The target is the DUF7691 domain-containing protein from Parenemella sanctibonifatiensis.

Target sequence: MAQVKLYAVPLGEVQGLFGARPDVAERVRAMTADLIAAKPKRRVFFAGDQTRTPVPPQEFEPSQHDVEAILAGRYPAPDRIVPAWLLLEQVLAGISRARHVTPLPDTADPVGSLDFALAAAGVGAEHGLRHLLDASAELPTHAPRRVRVGCVPADHARAMATSWASASLAEGPIRQAVTALAGWLTAVFGPDGRDSSDVDLLAILHP

Starting nanobody, numbered sequentially along the chain: QVQLVESGGGLVQPGRSLRLSCAASGYTISNSSMAWYRQAPGKQRELVASIMSLGKLYYADSVKGRFTISRDNGKNTVYLQMNSLKPEDTAVYYCNVGLSDYWGQGTQVTVSS

Predicted starting complex, target first:
Amino acid sequence: MAQVKLYAVPLGEVQGLFGARPDVAERVRAMTADLIAAKPKRRVFFAGDQTRTPVPPQEFEPSQHDVEAILAGRYPAPDRIVPAWLLLEQVLAGISRARHVTPLPDTADPVGSLDFALAAAGVGAEHGLRHLLDASAELPTHAPRRVRVGCVPADHARAMATSWASASLAEGPIRQAVTALAGWLTAVFGPDGRDSSDVDLLAILHP
Amino acid sequence: QVQLVESGGGLVQPGRSLRLSCAASGYTISNSSMAWYRQAPGKQRELVASIMSLGKLYYADSVKGRFTISRDNGKNTVYLQMNSLKPEDTAVYYCNVGLSDYWGQGTQVTVSS
């Protein structure tokens, strides 16, 4: 089931992770240390019952090498894209001013289904979820296959919040997703939101 | 516009305590990543402590167990409680928001007998 993650974060801070200043690099190393230290437990059996199978080193787990590659501004090799991405999302969770995750409707095209309902309720296409996901964040890295990343400035996010808040939708999973997203967008970027002019809306679609 | 004002530094004897404050304006710190750094003369600036957006805490090994970072959302202020101060803690202390290039002017801490 697809889900969308939303972050309120200055895009420049996210872009600055890649080729980071020394002070930023020190923070990133601190933020990622626990994730790197985590290891799967190995199964140990009596002799002759099962073979001890070591966890393959570093192919699927984030490592300090992956952190240092990000900080140096180096693109990951194909087999390091997923571990590097996990580290990036860890850092996003640590620096964003607000975060939200919601599942999307269980359809063949969840983004399209949501946007169709919004359009039928009068929301312009520029304020739809696909527009957000298509607005490149210009991150100097590779996202995993089928992961989509988009970013819009705060004033665009505020317009989305206003438009979605007035949309009248039929009861069901689409309305539940829109209600959750609109509620969060309003709380972060709406008129009563604290000064949001220094953050952007960053979205990550996980298929 | 984000502004950061540090205070609370001073001259103290070893073993004593100080509490540093960083008051923010133009920025809501309750959901923010905030950090304290320090720089001694002739040395590189180093991370001392941070509090991440979701509340996770970090301390440099040299200060673990002696320093505590905290925030007061009502005062929009982050603190660094520094106990059992040592001469090695002598430095200018800076606060920083997010991963930005916004810094306060710093506050001097001198630990000397």

The structures and binding effects described here, however plausible, are computed rather than measured.

The first step is S32D, in the nanobody's CDR1, and the variant's predicted affinity is far lower than that of the starting design. S32 only grazes target R97, and with aspartate there the nanobody has no reliable modelled placement. An acid beside an arginine might look attractive, but the position may not accommodate the added charge or bulk. The mutation is dropped.

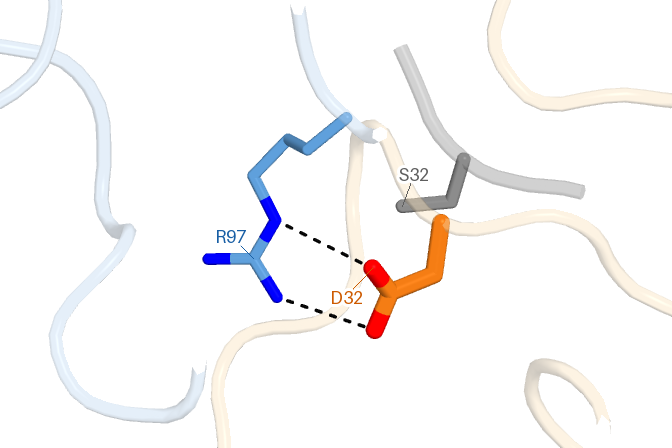
S32D beside target R97, with the old side chain in gray, the new one in orange and target residues in blue. Here and below, any dashes link polar atoms that lie close in one sampled model; the description keeps to bonds found in a majority of the models.

The outcome of L54N, in CDR2, is a large predicted gain in binding. The leucine makes only glancing contact with target R99, and the asparagine lies just as lightly against target A93 and R99. These contacts do not explain so large a gain, though a polar side chain may suit the edge of the interface better than a greasy one. This becomes the best design so far.

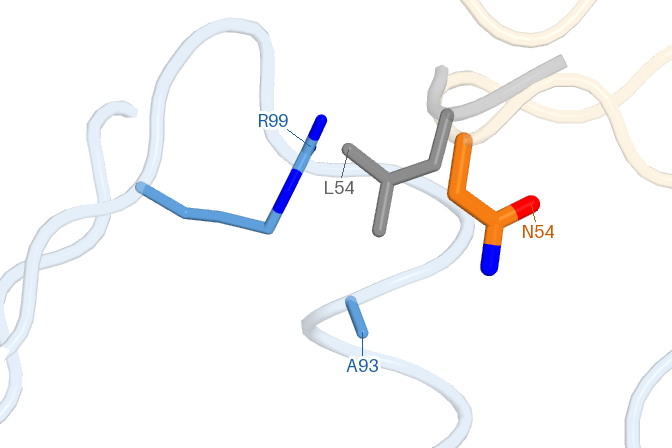
L54N with target A93 and R99.

Versus the best design so far, M52F in CDR2 is predicted to bind better. Methionine rests on target M31 and G94, and phenylalanine keeps both while also reaching target A30. Binder S53 settles against target G94, although binder Y27 loses a hydrogen bond to target R97. A broad, rigid ring probably covers this nonpolar patch between helices more fully than a flexible chain. M52F is carried forward.

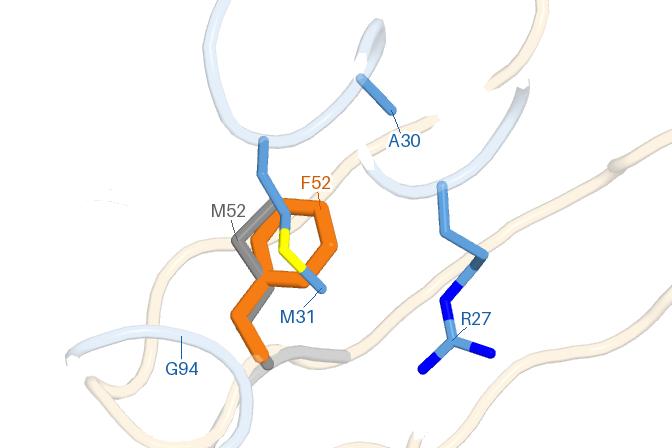
M52F among target R27, A30, M31 and G94.

The predicted effect of S100G, in CDR3, is a reduction in binding. The S100 backbone forms a hydrogen bond with target R21, whereas glycine only brushes target E13 and R21. Binder D101 also stops packing against that arginine, and hydrogen bonds gained by binder Y27 and S53 do not compensate. Since the lost bond comes from the backbone, glycine's flexibility may be loosening the loop. S100 stays.

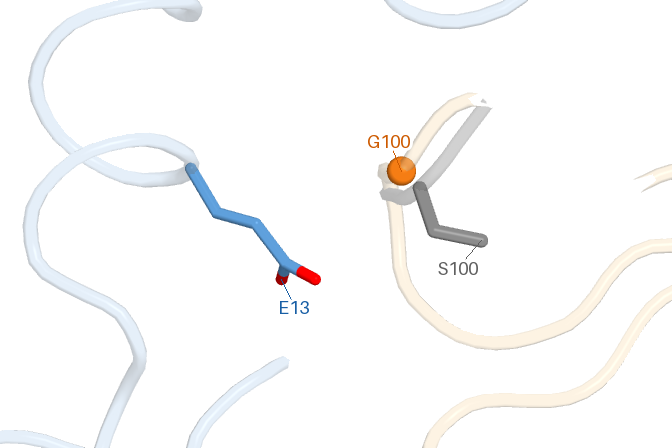
S100G near target E13.

The paired CDR1 mutations S33G/M34L boost predicted affinity. Position 33 gives up its hydrogen bond to target R27, and position 34 has hardly any contact with that arginine before or after. Elsewhere, binder Y27 regains its hydrogen bond to target R97, binder N54 packs against target A93, and binder S53 trades packing on target G94 for a bond to the backbone of target I95. The loops may be seating differently, but neither mutation can be credited alone. Both are kept.

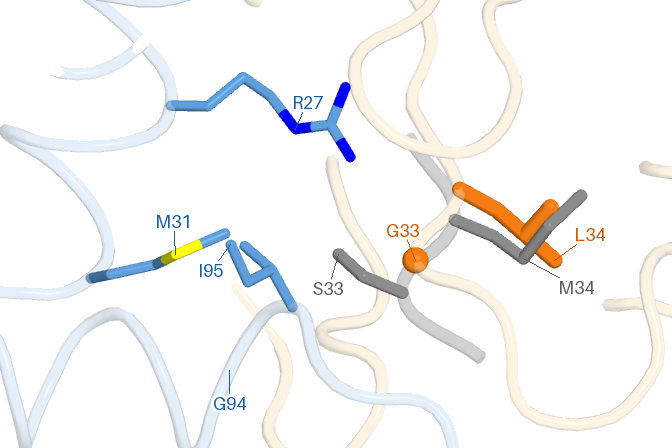
S33G/M34L with target R27, M31, G94 and I95.

With S32A, modelled binding comes out about equal to that of the best design so far. By now this CDR1 serine forms a hydrogen bond with target R97, and alanine replaces the bond with simple packing. The hydroxyl seems dispensable, and together with S32D this suggests that being small and uncharged matters more. The design retains S32.

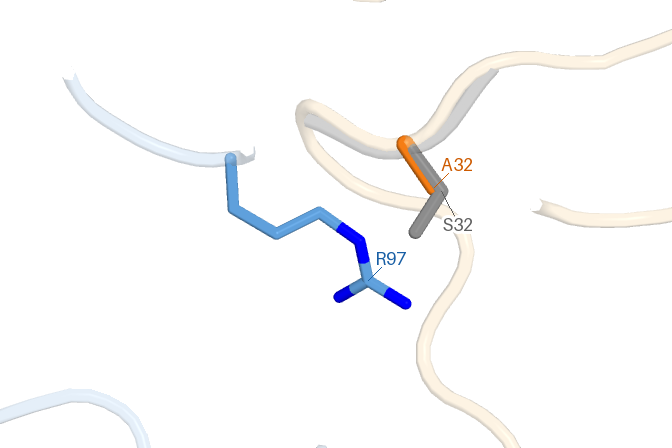
S32A beside target R97.

The T28N variant's computed affinity is about the same as that of the best design so far. In CDR1, T28 touches target D195 and forms a hydrogen bond with it, while asparagine finds no lasting partner. This contact with a target loop therefore appears to contribute little, perhaps because water serves as well. T28N is not adopted.

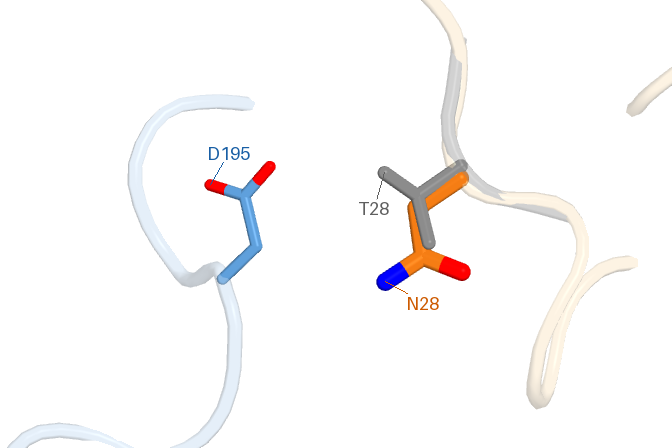
T28N near target D195.

The outcome of F52L is a large loss of predicted binding. Leucine still meets target M31 and G94 but no longer reaches A30. Binder N54 comes away from target A93, binder N96 loses its bond to target R27, and binder S53 switches one backbone partner from target I95 to A93. Hydrophobic character alone seems insufficient, and the ring's reach may help position its neighbours. F52 stays.

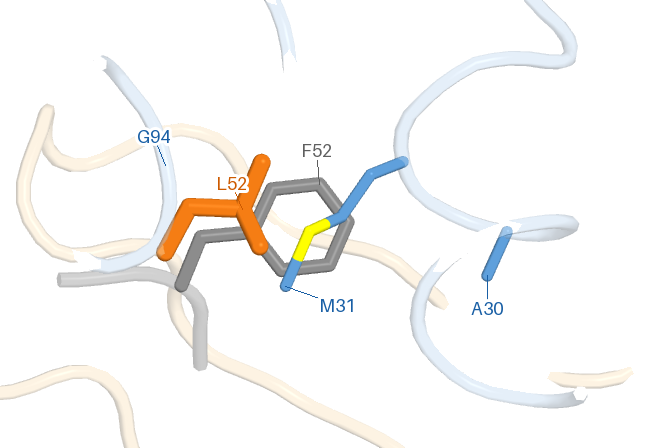
F52L with target A30, M31 and G94.

Versus the best design so far, Y27F in CDR1 is expected to bind worse. Tyrosine forms a hydrogen bond with target R97, while phenylalanine, the same ring without the hydroxyl, holds no consistent contact. The hydroxyl probably tethers the ring to the target, though M52F suggests that other gains can outweigh this bond. Y27 is retained.

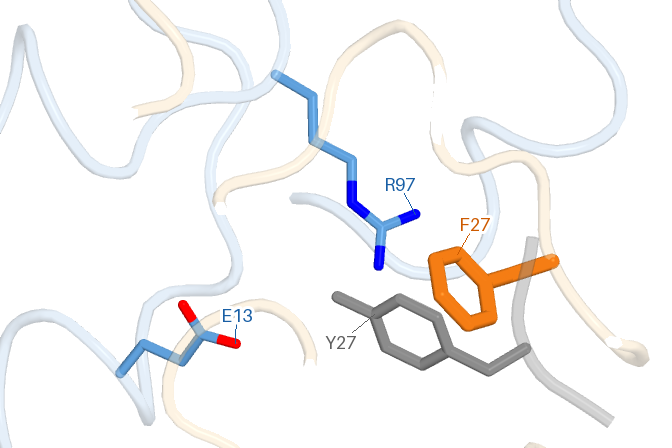
Y27F with target E13 and R97.

The effect of S53P/L99K on computed binding is a steep reduction. In CDR2, S53 forms hydrogen bonds with the backbone of target G94, I95 and S96. In CDR3, L99 nestles among target E13, V24, R27 and I95, and its backbone bonds to target E13 and R21. The variant has no dependable pose. Proline removes both a hydroxyl and a backbone NH, while lysine puts a charge in a partly nonpolar site, so either or both could be responsible. Neither is kept.

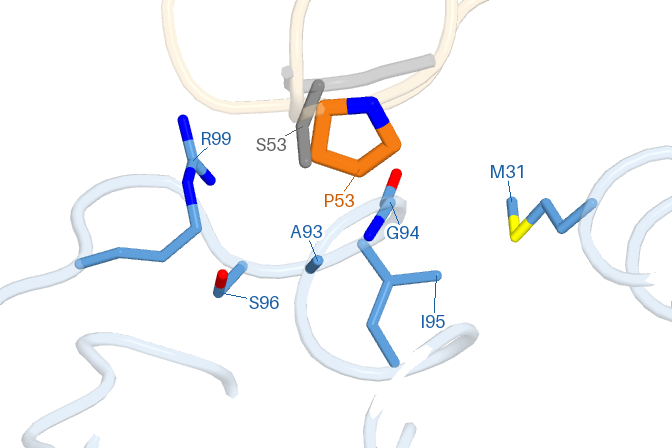
S53P laid onto the earlier design's pose, with target M31, A93 to S96 and R99.

The A35E/S50Q pair severely compromises predicted affinity. A35 in CDR1 lies against target R27, and S50 in CDR2 just reaches the same arginine. Glutamate and glutamine could in principle bond with it, yet no convincing complex emerges. There may be too little room for longer side chains, although the two effects cannot be separated. Both mutations are discarded.

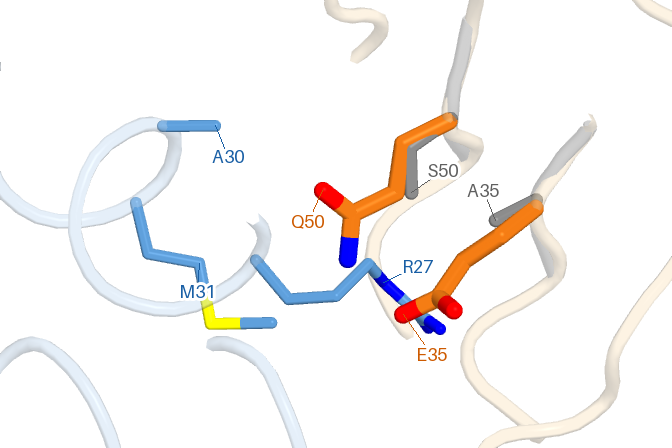
A35E/S50Q laid onto the earlier design's pose, with target R27, A30 and M31.

With N96Q, in CDR3, predicted binding comes out level with the best design so far. Glutamine preserves the asparagine's hydrogen bond to target R27 and adds one to target D23, while binder S50 and S53 each gain a bond too. Extra hydrogen bonds need not add affinity, possibly because polar groups must shed water to make them. N96 remains.

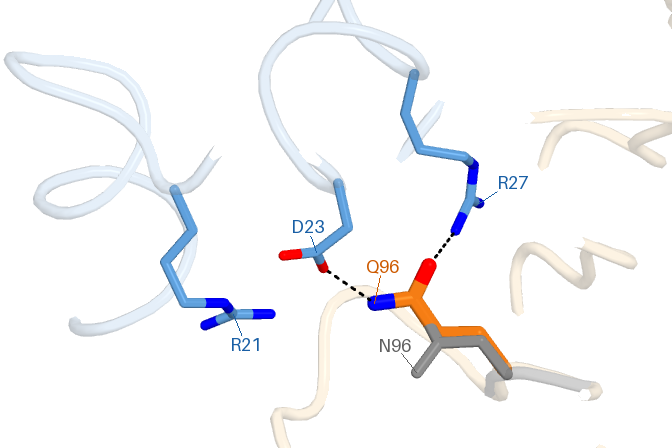
N96Q with target R21, D23 and R27.

The A35L variant's modelled affinity is far lower than that of the best design so far. The alanine methyl sits directly against target R27, and with leucine the nanobody cannot be placed with any certainty. As this mutation adds bulk without charge, crowding is the likely cause, which would also fit A35E/S50Q. A35 stays.

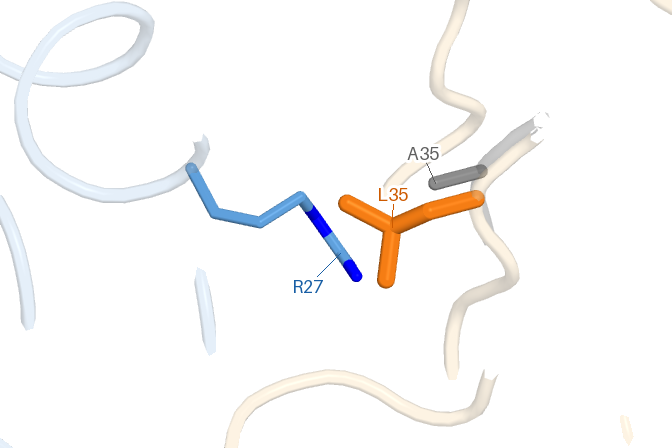
A35L laid onto the earlier design's pose, beside target R27.

The outcome of N96Y is a large predicted loss of binding. Asparagine offers target R27 a hydrogen bond, while the tyrosine variant yields no trustworthy pose in which to inspect contacts. Given that glutamine is tolerated, this site seems to accept a longer flexible amide but not a bulky ring. The mutation is dropped.

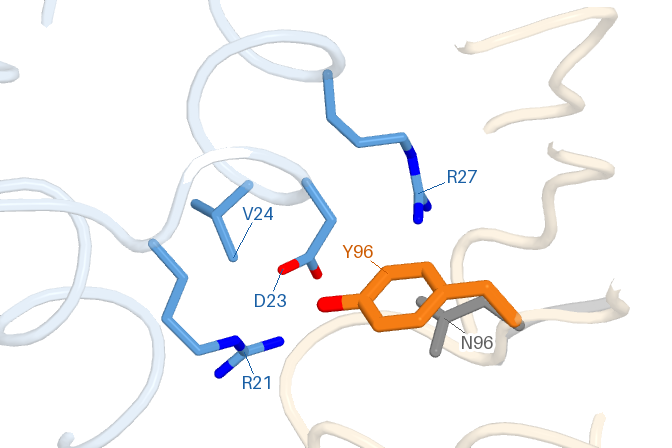
N96Y laid onto the earlier design's pose, with target R21, D23, V24 and R27.

Versus the best design so far, S53Y is predicted to bind far worse. Tyrosine leans on target A93, G94 and R99 but makes none of the serine's hydrogen bonds to the target backbone at G94 to S96. Binder F52 also loses target G94, and binder N54 loses its packing on target A93. The ring probably holds CDR2 away from a backbone that serine can approach closely. S53 is retained.

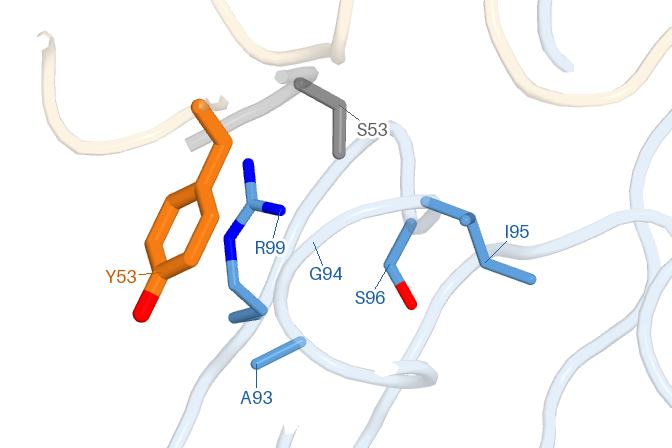
S53Y with target A93 to S96 and R99.

The predicted effect of F52T is a sharp reduction in binding. Phenylalanine's contacts with target A30, M31 and G94 disappear, and the nanobody shifts so that threonine meets target Q58 instead. Binder S53 loses its bond to target I95, and binder N54 leaves target A93. A short polar side chain presumably cannot anchor CDR2 on the nonpolar patch. The design keeps F52.

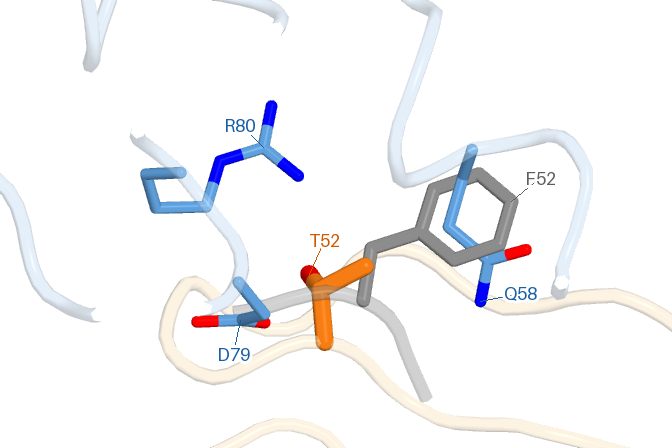
F52T with the old binder laid onto the new pose, near target Q58, D79 and R80.

The G33R mutation greatly compromises computed affinity. This CDR1 glycine is only just in contact with target R27, and the arginine variant settles into no clear binding mode. A long, positive side chain could both crowd the interface and repel the target's arginine. G33 stays.

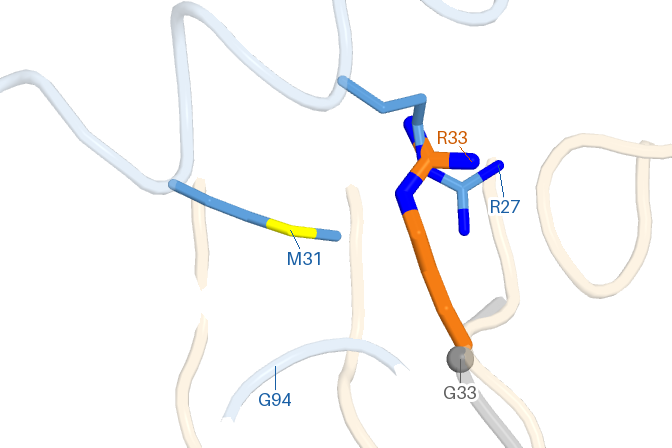
G33R laid onto the earlier design's pose, with target R27, M31 and G94.

With S53H, predicted binding comes out far weaker than for the best design so far. Histidine bonds to the backbone of target A93 and touches target A93, G94 and R99, but the serine's bonds to target G94, I95 and S96 are gone. Binder Y37, F52 and N54 lose packing on target R27, G94 and A93, respectively. As with tyrosine, the ring seems too large for the site despite its ability to form hydrogen bonds. The mutation is not kept.

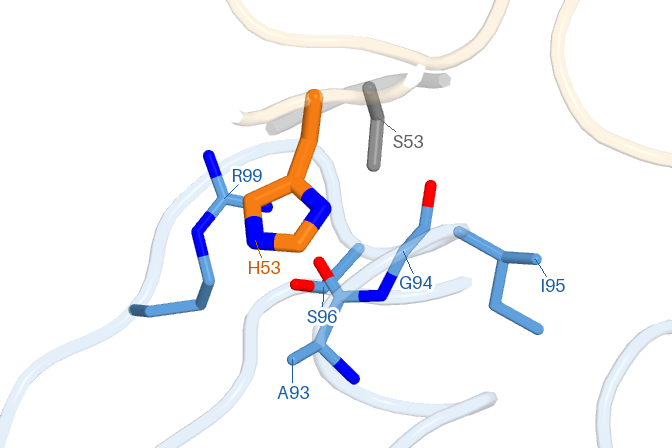
S53H with target A93 to S96 and R99.

The best design overall carries S33G/M34L/M52F/L54N and is predicted, with a confidently modelled interface, to bind far better than the starting nanobody.

Final sequence: QVQLVESGGGLVQPGRSLRLSCAASGYTISNSGLAWYRQAPGKQRELVASIFSNGKLYYADSVKGRFTISRDNGKNTVYLQMNSLKPEDTAVYYCNVGLSDYWGQGTQVTVSS

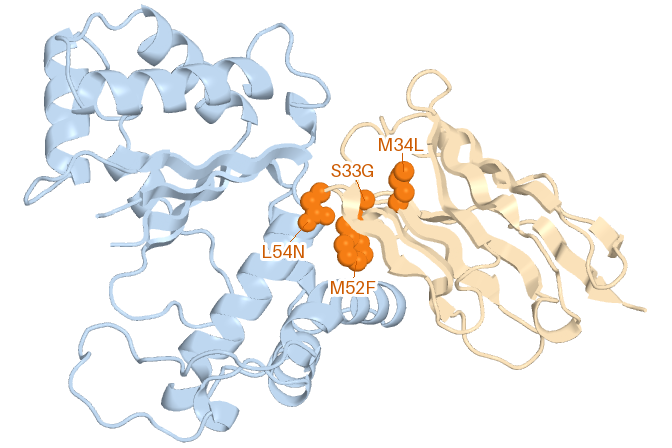
The whole final complex, with the target in pale blue, the binder in pale orange and side chains that differ from the start as orange spheres.

Against this target, the predictions favor a CDR2 that fits closely over target A30, M31 and A93 to S96. That means phenylalanine at binder position 52 for the nonpolar patch, a small serine at 53 to bond with the target backbone, and asparagine rather than leucine at 54, which in the final model packs against target A93 and bonds to its backbone. Around target R27 they favor compact binder residues: alanine at 35, an amide at 96, and glycine at 33, tested only alongside leucine at 34. Facing target R97, they favor tyrosine at binder position 27 and serine or alanine at 32.

In CDR3, serine is preferred to glycine at 100, near target R21. Binder L99 and the framework residues Y37, L47 and W103 also line the modelled interface, though none is tested alone. The changes to avoid, on these predictions, are leucine or threonine at binder position 52, rings at 53 or 96, aspartate at 32, arginine at 33, added bulk at 35 and removal of the hydroxyl at 27.